# A nanobody against a Paenibacillus GreA/GreB family elongation factor

The site on this Paenibacillus GreA/GreB family elongation factor posed a mixed chemical problem. Acidic side chains and polar loops lay among aromatic and aliphatic groups, so a binder had to cover greasy surface while satisfying the charges and hydrogen-bonding groups beside it. Structures and outcomes alike were computed, with nothing measured in the lab.

Target: MNRSLDASIATSLIEQLVFFDEQRQSLLERFYPDHHRDRRRIEQLMNRYRNRLEQIIAGNNTNTLEHTVLIGSYVKVRNEEDGTMESYCLVLPDDANMEEHCISFLSPIGQELLLSDKGQTITVQTPAGSYQLIVAEIDFHLPA

Starting nanobody: EVQLVESGGGLVQAGGSLRLSCVASGIKFLSFSMAWYRQPPGNERDWVATIRRGKTKYADSVKGRFTVSRDNAKNTLYLQMNSLEPEDTATYYCWDEGLVIWGQGTLVTVSS

Predicted starting complex, target first:
């Protein structure tokens, strides 16, 4: 039995859809201006996310919220290097803050977490090297 | 209002040392992963050093000469630069990986 999306959650997801439809270009110019080597890759990520949001909203069930990382997800990951657990909340850039462990979806970890599935191993690549995280838990709830 | 502000740049003779600071304001905590980048005149921004959860990594060109560190109580990231060479001349930028914010940069000029 699939649960329907709560009205507040559905509204939050629709607001994200509108945000990406209206603000995508502004966000790109701010963080990945013309000639930035990653601009095309980030555009593709935003497009994939926007399209997935549309599918989730149309499907109208909560199963995805426990299995796929979205903006607004609370995620626990296991670091493969030493087995430690790390917790993050994935947010839009202006909502990022480390007091609540909220990282931008544009951060290297955030980019790989976005749209990842529970149980998936993600690889975060940085100039300092790469490391692997396993997506252990995914929860979604509105900010207080 | 959220800012990273670098300081400590300047003109130095080859072989000298400088210590750069990056102070955060408008935020209570820096991310677990912070980095220094540099942009030589006329070139792209290159990675210099990263500190993540107490572990440090360095670009080959600076290894053994530069040390990255942080003081979480002061919300400050440091870069100690020793044995400076003219090739180290660049604008140095502080980067907060989780928040995806850059500092404004501080110019380091190394003369021969």
């Amino acid at each position: 039995m699939n649960r329907s999306l709560d009205a507040s959650i559905a509204t939050s997801l629709i607001e994200q859809l509108v945000f990406f439809d209206e603000q995508r270009q502004s966000l790109l110019e701010r963080f990945y201006p013309d000639h930035h080597r990653d601009r095309r890759r980030i555009e593709q990520l935003m497009n994939r996310y926007r399209n997935r949001l549309e599918q989730i909203i149309a499907g109208n069930n909560t199963n995805t919220l426990e299995h796929t990382v979205l903006i607004g997800s609370y995620v626990k990951v296991r670091n493969e290097e030493d087995g430690t657990m790390e917790s993050y909340c994935l947010v839009l850039p202006d909502d990022a803050n480390m007091e609540e462990h909220c990282i931008s979806f544009l951060s290297p970890i955030g980019q790989e977490l976005l749209l990842s599935d529970k149980g998936q191993t993600i690889t975060v690549q940085t100039p300092a090297g790469s490391y692997q995280l396993i997506v252990a838990e995914i929860d979604f709830h509105l900010p207080a | 209002e959220v800012q990273l502000v670098e300081s400590g740049g300047g003109l130095v003779q080859a072989g000298g040392s400088l210590r750069l600071s990056c102070v955060a304001s408008g935020i209570k905590f820096l991310s677990f992963s912070m980095a220094w980048y540099r942009q030589p005149p006329g070139n792209e921004r290159d990675w210099v050093a990263t500190i993540r959860r107490g572990k440090t990594k360095y670009a080959d060109s600076v290894k053994g000469r530069f040390t990255v560190s942080r003081d979480n109580a002061k919300n400050t990231l440091y870069l100690q630069m020793n044995s400076l060479e003219p090739e180290d001349t660049a604008t140095y930028y502080c980067w907060d990986e989780g928040l995806v914010i850059w500092g404004q940069g501080t110019l380091v000029t190394v003369s021969s």

Numbering runs sequentially along each chain rather than by an antibody scheme. At the start, the binder's CDR1 lay against target M98 and E99, its CDR2 faced target E81, E86 and Y131, and its CDR3 reached from target A96 to P108. Each variant was built on the best design so far, the incumbent, and every edit was to the binder.

## CDR1 and CDR3

With F29S, L30I and V100G together, computed binding was far weaker. In CDR1, binder F29 had rested on target M98 and E99, while L30 grazed M98. In CDR3, V100 had sat against target F31, L106 and S107. The variant could not be placed reliably. Stripping two hydrophobic contacts was a plausible cause, though the edits could not be separated.

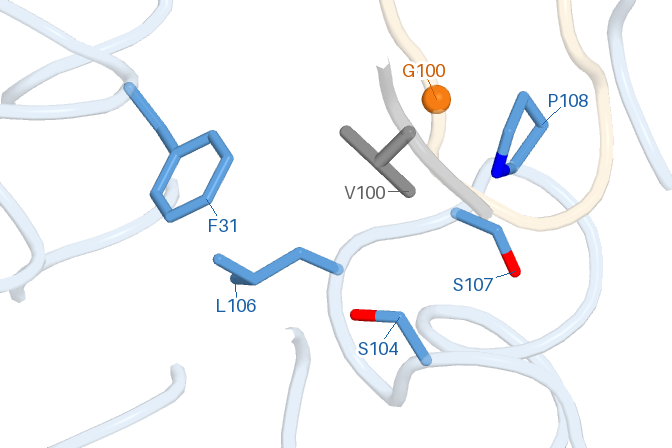
V100G near target F31, L106 and S107, with the old side chain gray, the new one orange and target residues blue. Only one of the repeated predictions is pictured each time, with dashes for its possible hydrogen bonds; the description keeps to bonds found in a majority of the models.

Carrying G98H, the binder was predicted to bind better, and the edit was kept. This CDR3 glycine had offered only a backbone hydrogen bond to target S104. Histidine preserved that bond and added contacts with target Y88, M98 and I103, so its ring probably filled space that glycine had left empty.

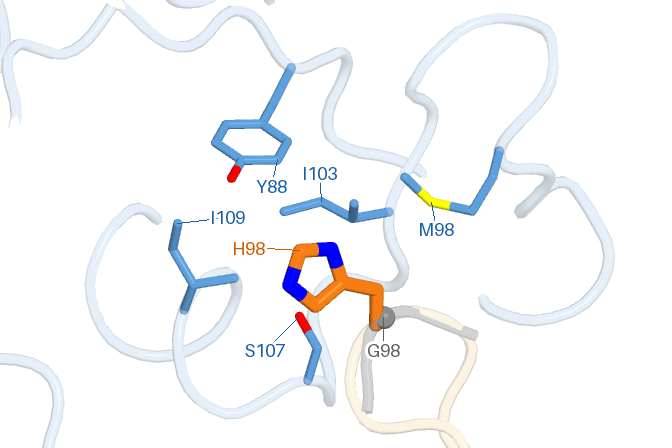
G98H with target Y88, M98 and I103.

The combination of F29P, F32V and V100L was a predicted regression. Binder P29 touched target M98 as well as E99, and L100 kept valine's three partners. In CDR1, F32 had lain against target Y88 and M98, whereas V32 only brushed Y88. Binder R53 gained a hydrogen bond to the target M85 backbone. These mixed changes singled out no culprit.

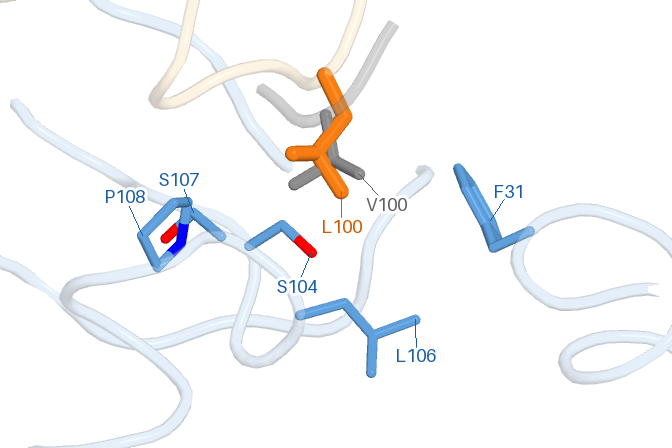
V100L beside target F31, L106 and S107.

## CDR1 and the target's A96–E100 loop

As a variant of the incumbent, K28F was expected to bind about equally well, and it was not kept. Binder K28 had formed a salt bridge with target E99, while phenylalanine found no lasting partner. That ion pair apparently contributed little, as is common for exposed ones.

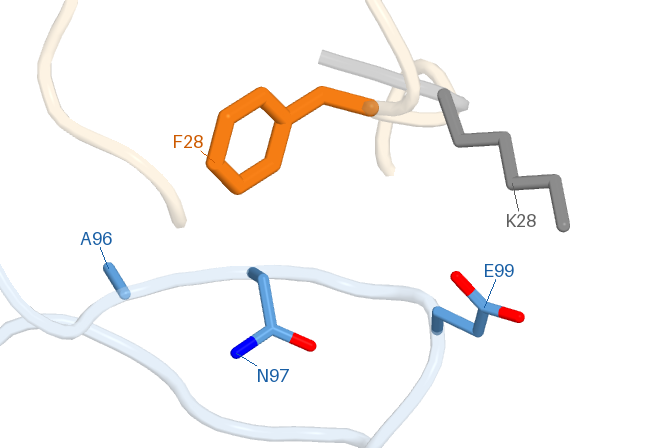
K28F near target A96, N97 and E99.

The F32L variant was modelled as binding more tightly and became the incumbent. Binder F32 had contacted target Y88 and M98, yet leucine held no consistent contact, so the contacts did not explain the gain. One possibility was that the aromatic ring had crowded H98, which shared both partners.

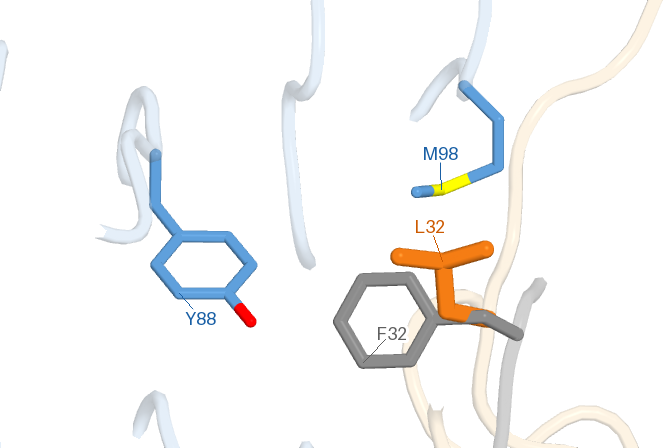
F32L with target Y88 and M98.

With K28F, F29L and L99G together, predicted affinity rose, and all three were carried forward. Binder position 28 traded its contacts with target E99 for packing against N97 and M98. Where F29 had only skimmed target M98 and E99, L29 lay against E99 and E100 and hydrogen-bonded through its backbone to N97. In CDR3, L99 had covered target A96, N97 and M98, while glycine just grazed A96, N97 and S104.

Elsewhere, binder R52 gained a hydrogen bond to target Y88 and binder D96 gained one to N97, while binder S31 and H98 let go of M98. The interface seemed to have resettled around target N97, but no single edit could take the credit.

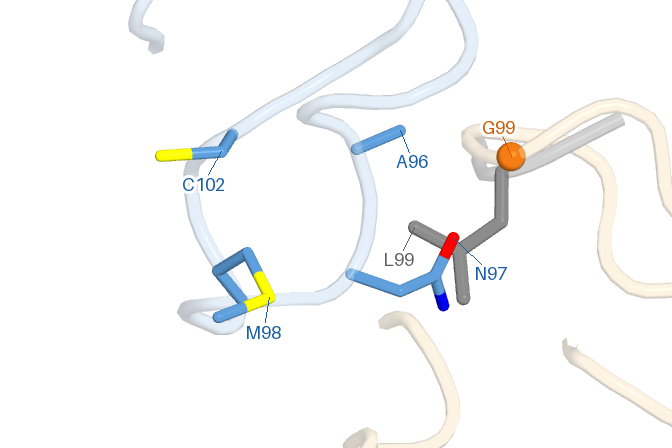
L99G near target A96, N97 and M98.

For F28G, L29I and T50G together, computed binding was far weaker, with no dependable pose. The edits removed the binder's ring from target N97 and M98, put a β-branched residue where the backbone bonded to N97, and deleted the CDR2 threonine that touched target A128. Any of these could have mattered.

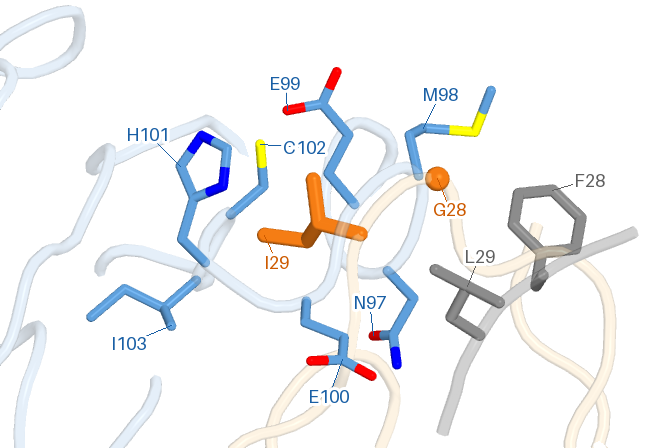
L29I and F28G near target N97, M98, E99 and E100, with the variant laid onto the earlier design's pose.

## The polar contacts of CDR3 and CDR2

Carrying D96I, the binder was predicted to bind far worse. This CDR3 aspartate had hydrogen-bonded to target N97, and without it the complex was uncertain. An isoleucine side chain cannot make that bond and may have left the asparagine's amide unsatisfied.

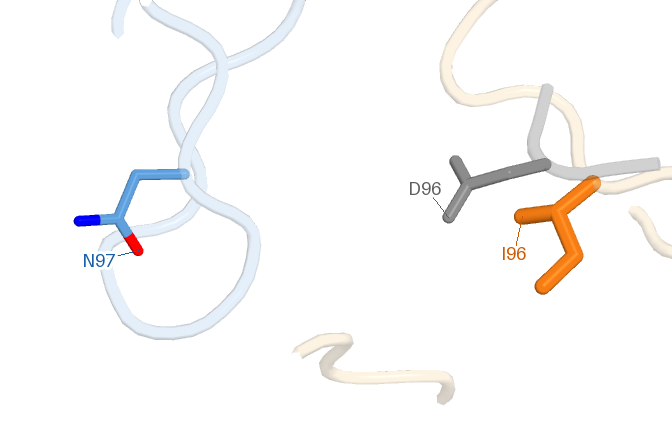
D96I beside target N97.

R52W was a large predicted regression. This CDR2 arginine had formed a salt bridge with target E86, hydrogen-bonded to Y88 and Y131, and leaned against Y131. No trustworthy pose emerged with tryptophan, which offers a flat surface but presumably could not replace the charge and multiple donors.

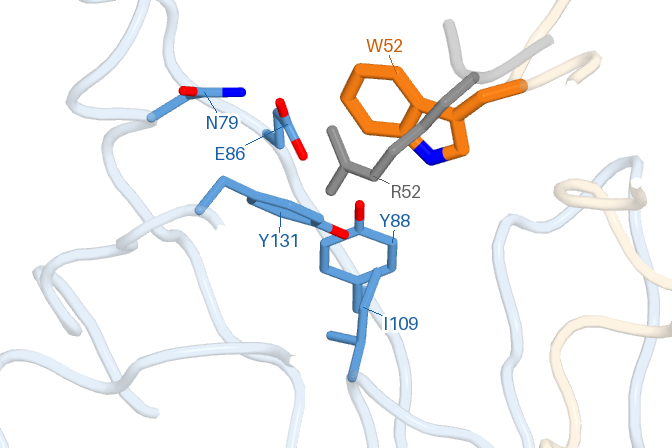
R52W among target E86, Y88 and Y131.

## CDR3 and the neighbouring CDR1 residues

The variant with F28L, S31N and V100T was expected to be a far weaker binder, and its placement was unresolved. Binder F28 had covered target N97 and M98, and S31 had lightly touched N97. Threonine kept the shape of binder V100 but would bring a hydroxyl toward target F31 and L106. That may have been costly, though it was not tested alone.

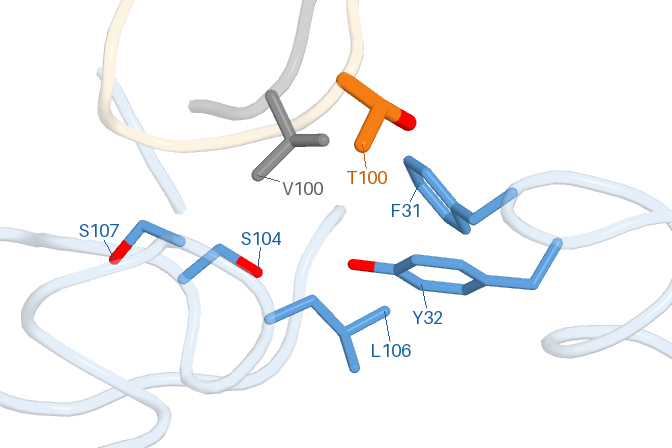
V100T near target F31, L106 and S107, with the variant laid onto the earlier design's pose.

The G99S variant was modelled as binding far less tightly and yielded no convincing complex. Binder G99 had made only glancing contact with target A96, N97 and S104. Since leucine had fitted here earlier, the need for glycine's small size or backbone freedom probably arose with the resettled interface.

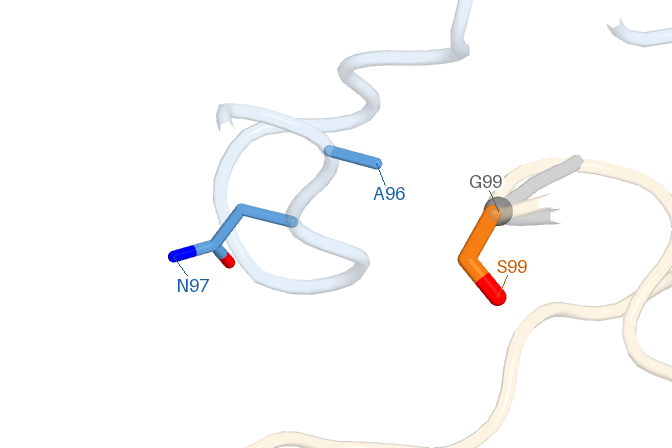
G99S beside target A96 and N97.

With H98T, predicted affinity fell steeply, and the binder could not be positioned with confidence. Histidine had lain against target Y88 and I103 while its backbone bonded to S104. Threonine, short and branched, probably could not fill the same space, consistent with the earlier gain over glycine.

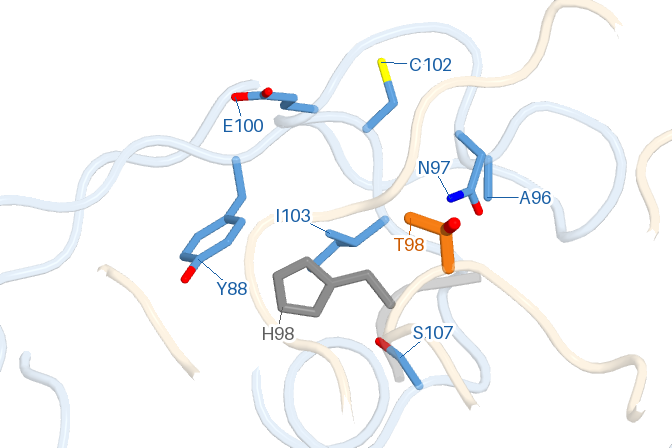
H98T near target Y88 and I103, with the variant laid onto the earlier design's pose.

For I101P, computed binding was far weaker and the pose indeterminate. Binder I101 had only brushed target N97, too little to explain the loss. Proline removes a backbone NH and restricts torsion, so it may have distorted the end of CDR3.

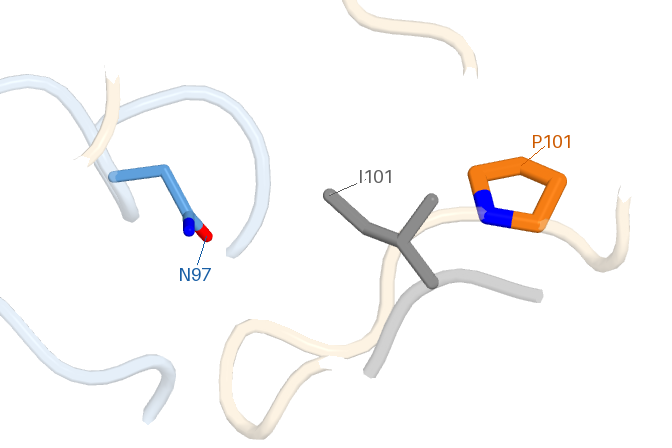
I101P near target N97, with the variant laid onto the earlier design's pose.

Carrying F28L, L29A and G99Y, the binder was predicted to bind far worse, without a settled pose. Two CDR1 side chains lying along target N97 to E100 shrank, while a large ring replaced the glycine beside target A96 and N97. The result agreed with G99S but did not isolate the tyrosine.

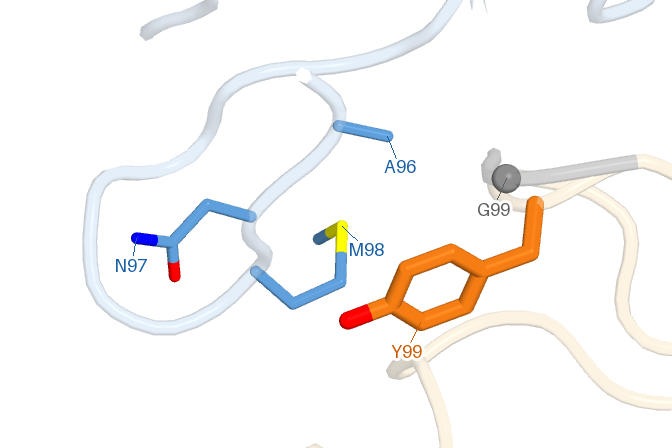
G99Y beside target A96, N97 and M98.

L29F was a predicted regression. Phenylalanine retained contact with target E99 but lost E100 and the backbone hydrogen bonds to N97. Binder F28 and D96 also lost target N97, and binder R52 lost its bond to Y88. New contacts from binder S31 to target M98 and from binder L32 to target H101 did not compensate. This reversion suggested that leucine supported the whole arrangement around N97.

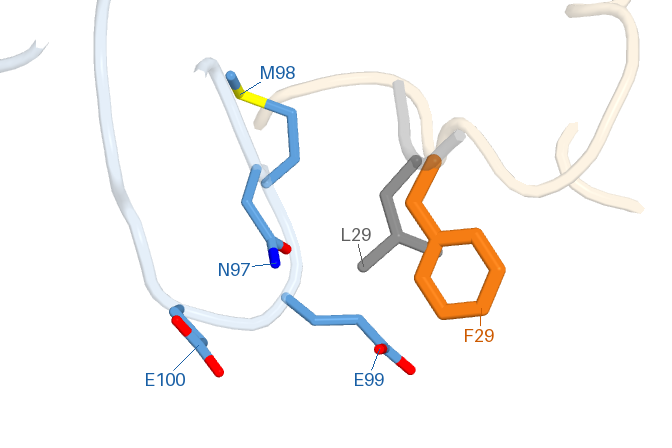
L29F with target N97, M98, E99 and E100.

The variant with L30P, E97F and I101L was expected to be a far weaker binder, and no reliable pose was found. Binder E97 had rested against target P108, while L30 grazed N97 and E100 and I101 grazed N97. A proline in CDR1 or a bulky ring in CDR3 could each have disturbed its loop.

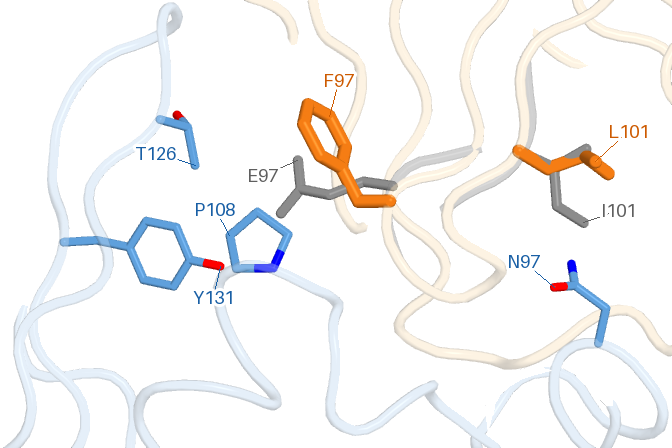
E97F and I101L near target N97 and P108, with the variant laid onto the earlier design's pose.

The V100L variant was modelled as binding far less tightly, with its orientation left in doubt. Binder V100 had nestled against target F31, L106 and S107. Leucine had reached those same partners in an earlier, also weaker, variant, so it was not simply excluded. Valine's compact, branched shape probably suited this incumbent better.

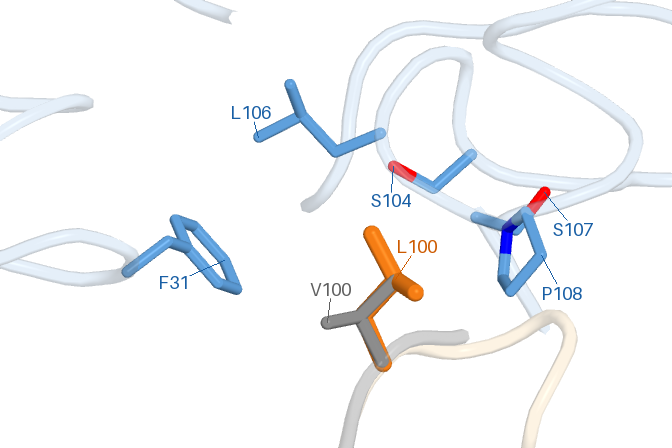
V100L near target F31, L106 and S107, with the variant laid onto the earlier design's pose.

## The interface as a whole

The best design carried K28F, F29L, F32L, G98H and L99G. It was predicted to bind far better than the start, although its modelled interface was only moderately confident.

Final nanobody: EVQLVESGGGLVQAGGSLRLSCVASGIFLLSLSMAWYRQPPGNERDWVATIRRGKTKYADSVKGRFTVSRDNAKNTLYLQMNSLEPEDTATYYCWDEHGVIWGQGTLVTVSS

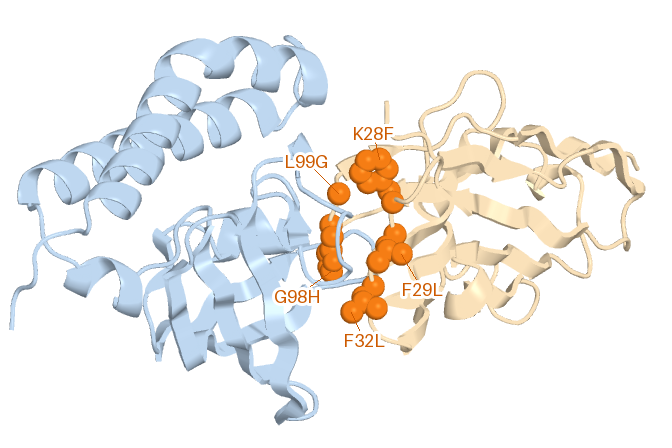
The final complex, with the target pale blue, the binder pale orange and the side chains that differ from the start as orange spheres.

The predictions favored a CDR3 with aspartate at 96 to hydrogen-bond target N97, histidine at 98 against target Y88 and I103, glycine at 99, and valine at 100 against target F31, L106 and S107. In CDR1 they favored leucine over phenylalanine at 29 and 32; in the final model, both leucines touched target E100. Binder F28 covered target N97 and M98, though it brought no gain alone. In CDR2, they favored arginine at 52 to engage target E86, Y88 and Y131. Binder R53 and K55 paired with target E86 and D82, and framework Y37 and W47 met target P127, but these were never varied.

The predictions argued against hydrophobic replacements at binder 52 and 96, threonine at 98, leucine at 100, proline at 101, and even a small side chain at 99 once the interface had settled around target N97.